Mutations in a nanobody designed against VapC43

The target is the bacterial putative ribonuclease VapC43.

Target sequence: MSFGIDVNILLYASDRSSPWHEKASAFLQRCAAGSEVFCIAWVTAQSYLRMATHGSIFAQPLSADEAAGNVEALLALPHCRALWEDEGFWEVYR

Starting nanobody, with both chains numbered sequentially: QVQLQESGGGLVQAGGSLRLSCAASGSISSSDPRGWYRQAPGKQREFVAISGPYLPLYAGSVKGRFTISRDNAKNTVYLQMNSLEPEDTAVYYCNVRRGSLHYWGQGTQVTVSA

Folding the sequences together gives this model.
Amino acid sequence: MSFGIDVNILLYASDRSSPWHEKASAFLQRCAAGSEVFCIAWVTAQSYLRMATHGSIFAQPLSADEAAGNVEALLALPHCRALWEDEGFWEVYR
Amino acid sequence: QVQLQESGGGLVQAGGSLRLSCAASGSISSSDPRGWYRQAPGKQREFVAISGPYLPLYAGSVKGRFTISRDNAKNTVYLQMNSLEPEDTAVYYCNVRRGSLHYWGQGTQVTVSA
Repeated sequence: MSFGIDVNILLYASDRSSPWHEKASAFLQRCAAGSEVFCIAWVTAQSYLRMATHGSIFAQPLSADEAAGNVEALLALPHCRALWEDEGFWEVYR
Repeated sequence: QVQLQESGGGLVQAGGSLRLSCAASGSISSSDPRGWYRQAPGKQREFVAISGPYLPLYAGSVKGRFTISRDNAKNTVYLQMNSLEPEDTAVYYCNVRRGSLHYWGQGTQVTVSA
């Protein structure tokens, strides 16, 4: 059974000051260590890049490159799937 | 435009440790994910570890035994391999990912004897 990653999981895992940081990080590690397919929807990636780089949301916002790098690290996993039309959208948007 | 060179492989007895290094040269950002993959004879290349800027992730078979780390000032990524088992025997490849582009090293052999 496959499932999609919620944007808040990505945000909490990227924010050491969040009270949910450790739980979100542990969840992503379980996804990586397991074999169940999980997905990142285009809207999730867009929302993550927008929100993770925004100073009013994060005490220490990520750069656009850092946020993109975190998404790309997940997509490098063999059982993580991007749910977008093609890789060209990501290359242009990032 | 990116070149990767692995080092640190070798022969080790089960239970032992090795540290692999991968030096990168060329156009590379500290934000680009760094990874380690391995390929045993007759098998497909498999994921071992990946590190984005903030989050290391591991395959289940190595979690708790292997640690990925990096030194951005030296453009180098490391894989500390502890509690090695004969099943860890493989050629280990360094990878850098930028979008859809993948850069690979030539690999370093790790052999774990019983």

All structures and binding outcomes are computer predictions, judged by a model's rating of the interface rather than by experiment.

The first mutant changes the binder's S to Y at position 31 (CDR1) and R to K at position 98 (CDR3), with no predicted change from the starting design, which remains the reference. Y31 still lies against target D65 and E66 but loses serine's hydrogen bond to the E66 backbone. K98 drops an unfavorable approach to target R94 without finding a partner.

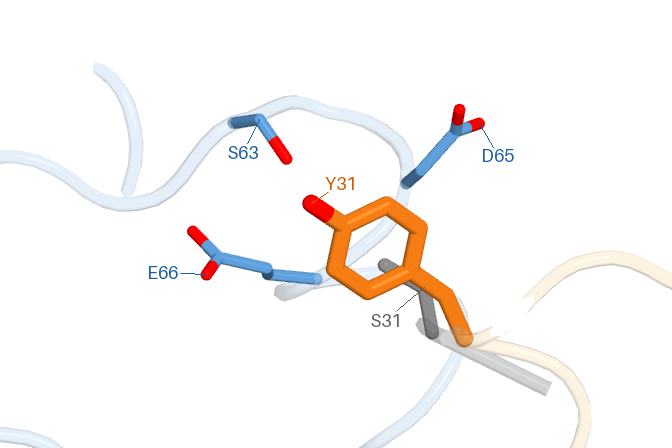
S to Y at position 31 near target S63, D65 and E66, with the old side chain gray, the new one orange and target residues blue. In every panel, a dashed line is a polar contact in that particular model; some don't hold up in repeat predictions, and the text doesn't count them.

Mutating L to F at position 57 (CDR2) is predicted to be harmless but no better, so leucine stays. Both side chains meet target L28, A32 and L74, suggesting that either hydrophobic shape suits this patch.

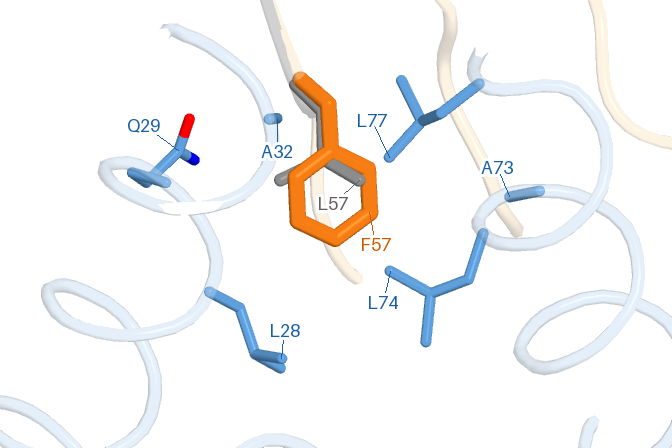
L to F at position 57, with target L28, A32 and L74.

S to A at position 51 (CDR2) with G to Y at position 99 (CDR3) ties with the reference and is set aside. A51 gives up a faint contact with target A73. Y99 keeps the backbone hydrogen bond to target E72 and reaches E91 and R94, while binder R97 loses its bond to the target L75 backbone.

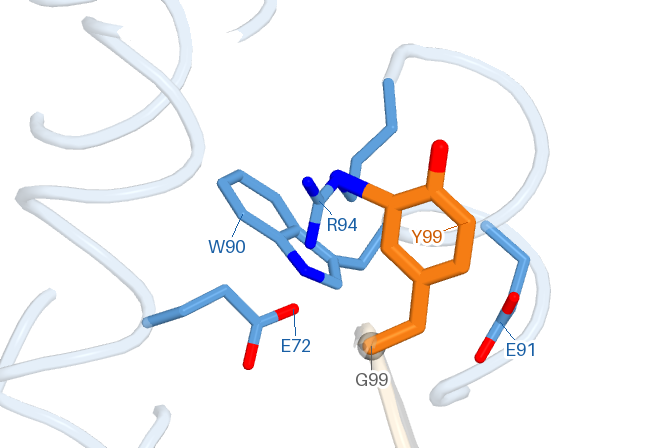
G to Y at position 99, with target E72, E91 and R94.

Y to Q at position 54 (CDR2) with G to T at position 99 gives a predicted gain and becomes the reference. Q54 preserves tyrosine's contact with target L62 and backbone bond to N70, adds contact with S14, and bonds to N70 through its amide. T99 trades the backbone bond to target E72 for a hydrogen bond to E91 and also touches R94. Both polar side chains find partners, so neither can be credited alone.

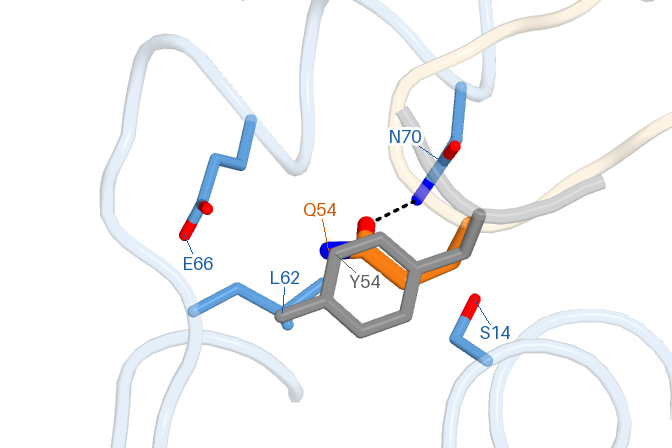
Y to Q at position 54, with target S14, L62 and N70.

Combining G to S at position 52 (CDR2) with T to N at position 99 leaves the score about level, and the reference stands. S52 hydrogen bonds to target N70, where glycine only grazed the surface, and binder R97 forms a salt bridge with target E72. However, N99 loses the bond to target E91, and binder P53 loses contact with N70.

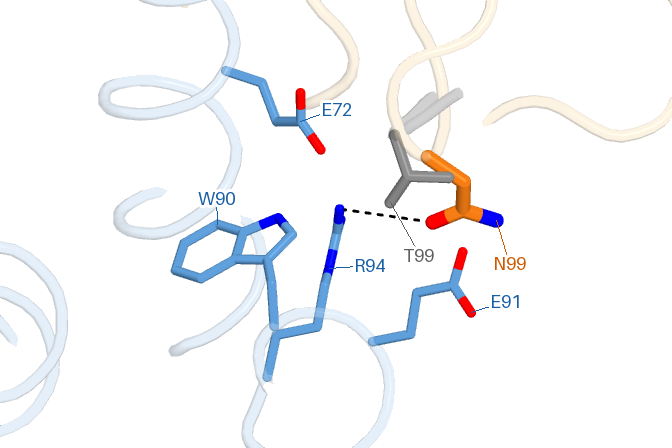
T to N at position 99, with target E72, E91 and R94.

P to N at position 53 (CDR2) with T to R at position 99 is also neutral in the prediction and is not kept. Proline covers target E66, G69 and N70, whereas N53 holds only E66, bonding to its backbone. R99 replaces threonine's hydrogen bond to target E91 with a salt bridge, but binder Q54 loses its backbone bond to N70. These changes may cancel.

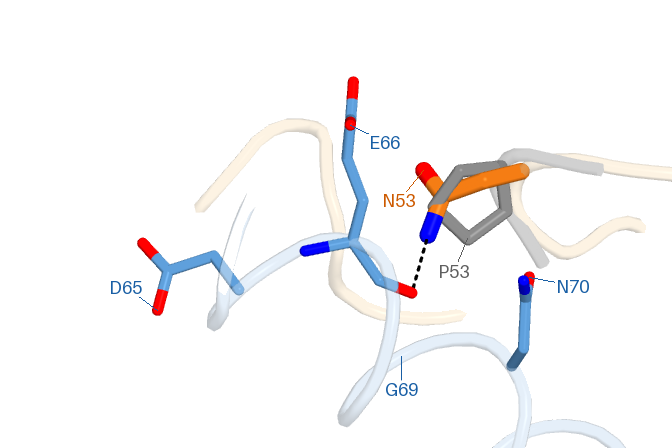
P to N at position 53, with target E66, G69 and N70.

Changing P to W at position 33 (CDR1) is predicted to be harmful, so proline stays. P33 rests against target G69, E72 and A73, while tryptophan makes no lasting contact, and binder L55 and L57 lose target L74 and L77, respectively. The indole is probably too large for this close approach to the helix.

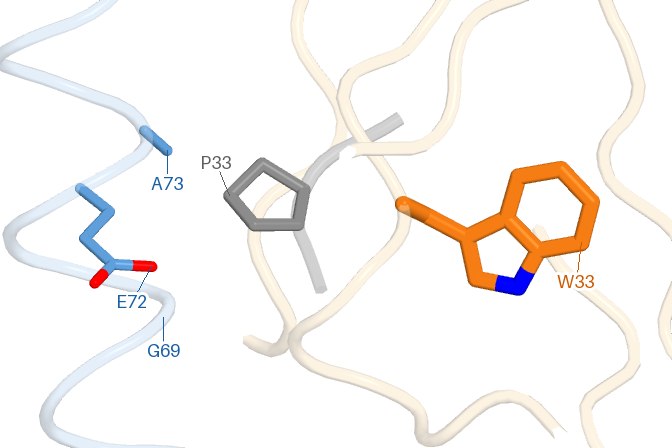
P to W at position 33, with target G69, E72 and A73.

P to R at position 33 with G to L at position 52 produces a large predicted loss and is discarded. The model cannot place this nanobody reliably, so its contacts cannot be read. Both original residues are compact and face target G69 and A73. Crowding is plausible, though either mutation could be responsible.

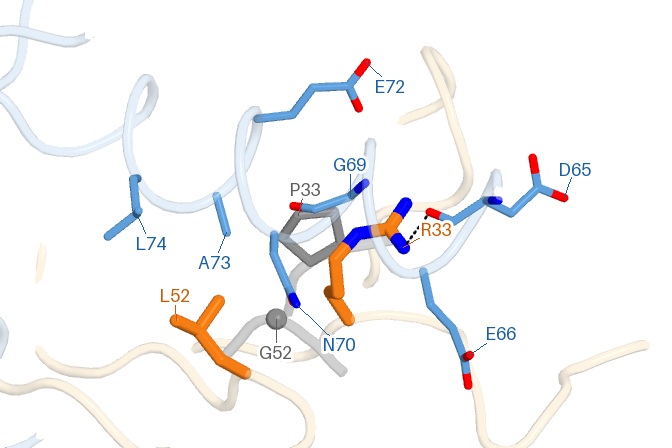
P to R at position 33 and G to L at position 52, with target G69, N70, E72 and A73.

With P to V at position 33, the mutant is on a par with the reference, which is retained. Valine keeps proline's contacts with target E72 and A73, though not G69. Set beside tryptophan, this suggests that compactness matters more than the proline ring itself.

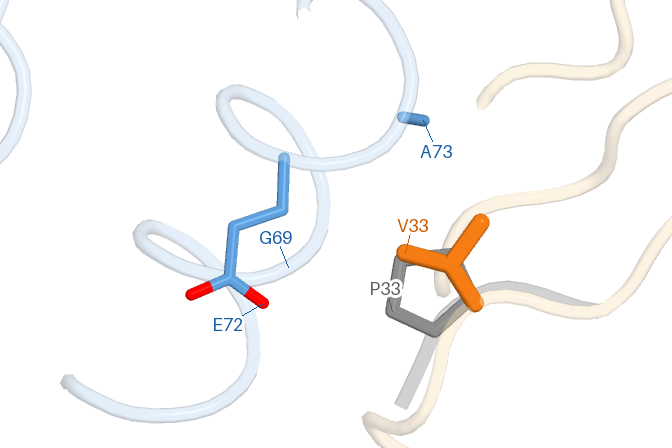
P to V at position 33, with target G69, E72 and A73.

S to V at position 51 makes no appreciable difference to the prediction and is not adopted. Serine only brushes target A73, and valine, like alanine earlier, has no stable partner. This position seems to contribute little directly.

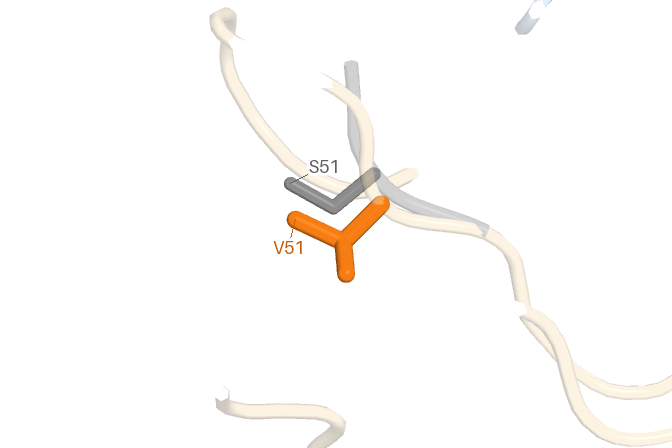
S to V at position 51, with no target residue near enough to draw.

The mutation G to D at position 52 is far inferior by the score, and glycine stays. Aspartate touches target A73, but the neighboring binder P53 loses E66, G69 and N70. The added side chain probably lifts the loop off the helix, and its charge may be unwelcome so near the target's acidic residues.

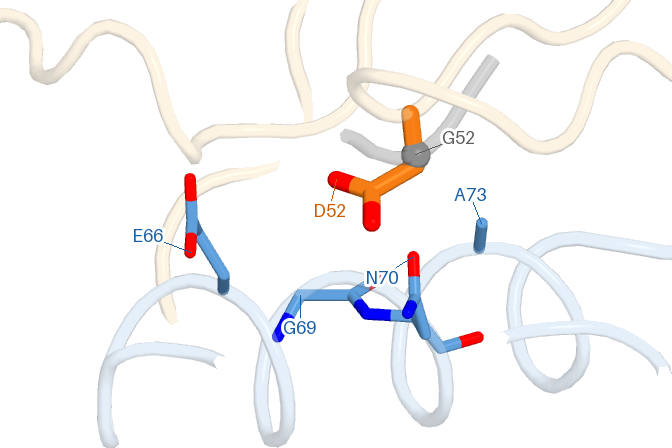
G to D at position 52, with target E66, G69, N70 and A73.

L to F at position 55 (CDR2) with T to M at position 99 is predicted to be harmless, without displacing the reference. F55 keeps leucine's contacts with target L28, N70 and L74 and adds A13, so there appears to be room for a ring. M99 still touches target E91 but loses the hydrogen bond and the R94 contact.

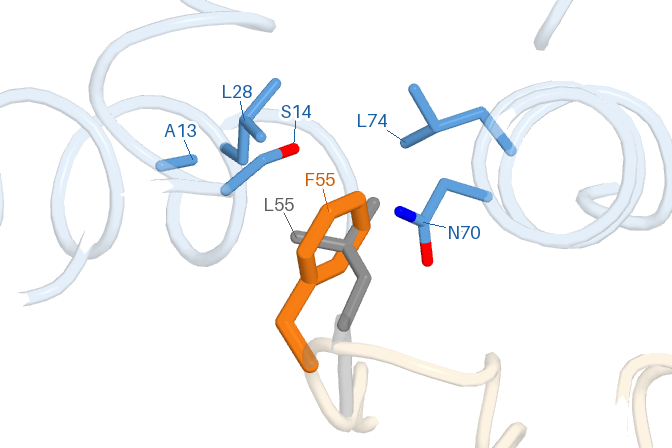
L to F at position 55, with target A13, L28, N70 and L74.

I to A at position 50 (CDR2) with G to N at position 52 brings a large predicted loss and is dropped. Alanine retains little of isoleucine's contact with target A73. N52 hydrogen bonds to target N70 and the G69 backbone, yet the nanobody shifts and binder P53 loses both residues. Lost hydrophobic contact, added bulk at 52, or both could be the cause.

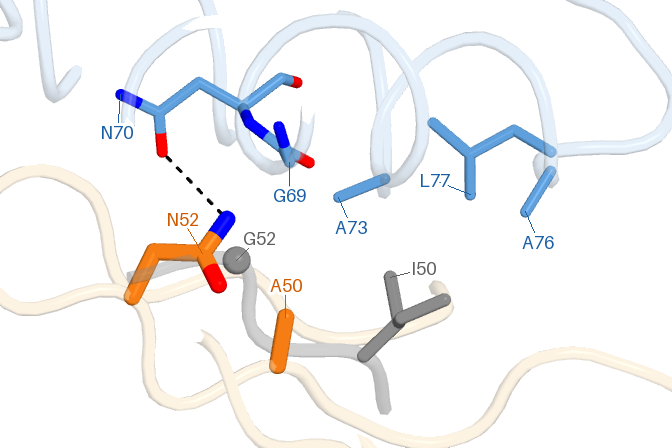
I to A at position 50 and G to N at position 52, with target G69, N70 and A73.

R to W at position 98 is inferior by the score, so arginine remains. Tryptophan removes the like-charge approach to target R94 but finds no partner, while binder P33 loses target G69 and binder L55 loses L74. Lysine also lacked a partner in a neutral double mutant, so local contacts do not explain the loss.

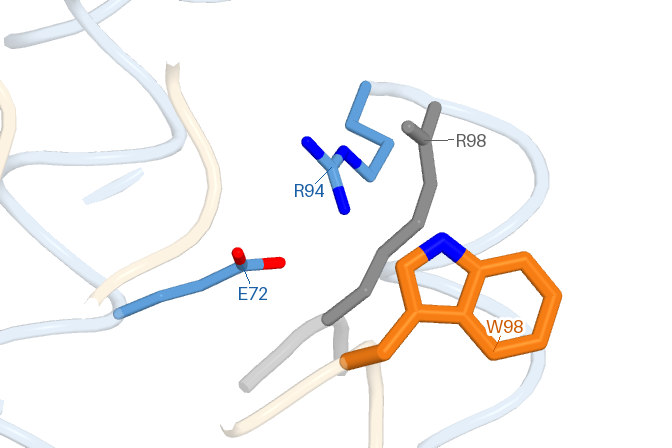
R to W at position 98, with target E72 and R94.

Changing R to E at position 97 (CDR3) is predicted to be helpful, and this mutant becomes the reference. Arginine lies against target A76, whereas glutamate only skims E72 and A76. Elsewhere, binder I50 gains target A76 and L77, and binder S100 hydrogen bonds to target E91. Charge pairing cannot explain this, since E72 is also acidic; the shorter side chain may let other residues settle closer.

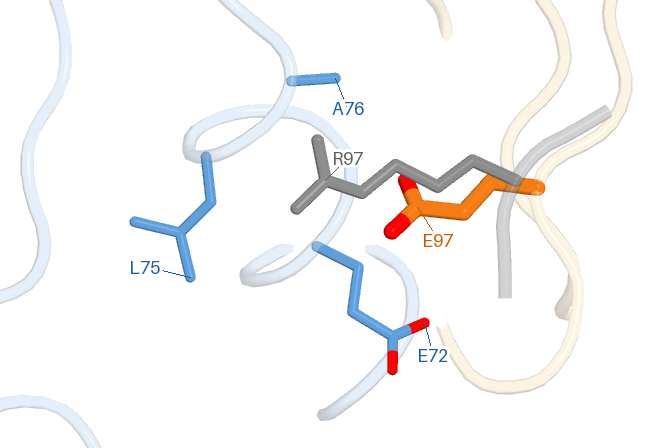
R to E at position 97, with target E72, L75 and A76.

G to S at position 52, now on its own, gives a predicted loss and is not kept. Serine again bonds to target N70, and binder P53 again loses that residue. The earlier neutral result involved a second mutation and a different reference, so even a small side chain here seems tolerable only in some settings.

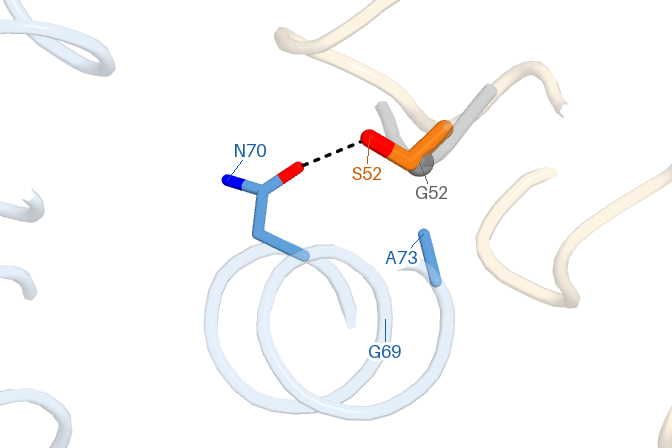
G to S at position 52, with target G69, N70 and A73.

P to Q at position 56 (CDR2) is superior by the score and becomes the reference. Proline grazes target Q29, and glutamine grazes both Q29 and R16, while binder P33 loses target G69 and binder I50 loses L77. These contacts do not account for the gain, although removing proline might relax the loop.

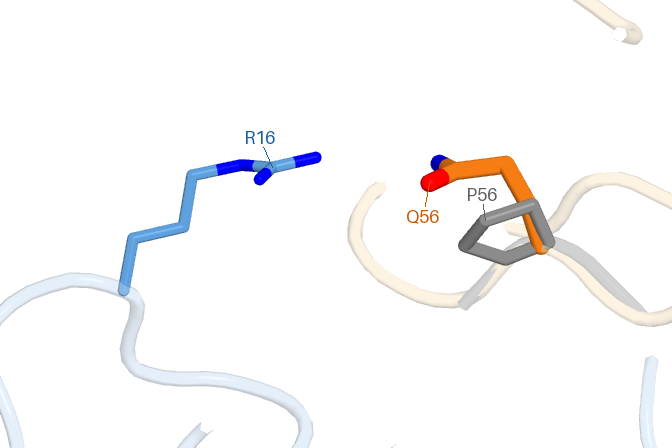
P to Q at position 56, with target R16.

The best design carries Y to Q at position 54, P to Q at position 56, R to E at position 97 and G to T at position 99. It is far superior to the start by the score, and its modelled interface is confident.

Final sequence: QVQLQESGGGLVQAGGSLRLSCAASGSISSSDPRGWYRQAPGKQREFVAISGPQLQLYAGSVKGRFTISRDNAKNTVYLQMNSLEPEDTAVYYCNVERTSLHYWGQGTQVTVSA

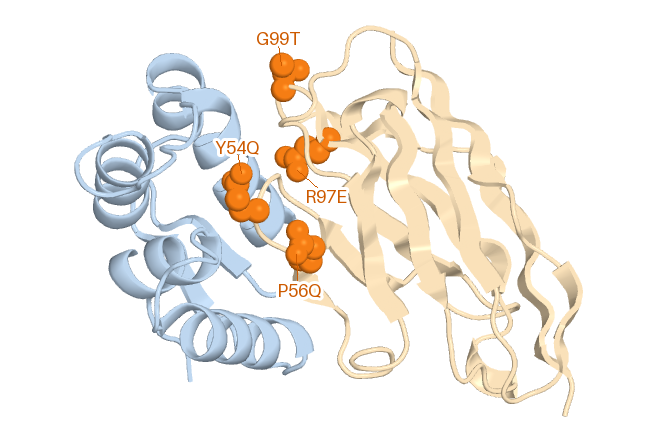
The final complex, with the target pale blue, the binder pale orange and side chains that differ from the start as orange spheres.

The predictions favor a binder whose CDR2 carries most of the interface. Hydrophobic side chains at 55 and 57, leucine or phenylalanine, cover the patch around target L28 and L74, while binder I50 and framework F47 meet target A73, A76, L77 and P78. Glycine at 52, proline at 53 and a compact proline or valine at 33 suit the helix from target E66 to A73. At the polar edges, binder Q54 bonds to target N70, S31 to the E66 backbone, Y58 to Q29 and S100 to E91. Glutamine at 56 and glutamate at 97 are favored despite little direct contact, and position 99 accepts varied side chains in double mutants. The predictions argue against tryptophan at 33 or 98 and against replacing glycine at 52, even with a residue that adds hydrogen bonds.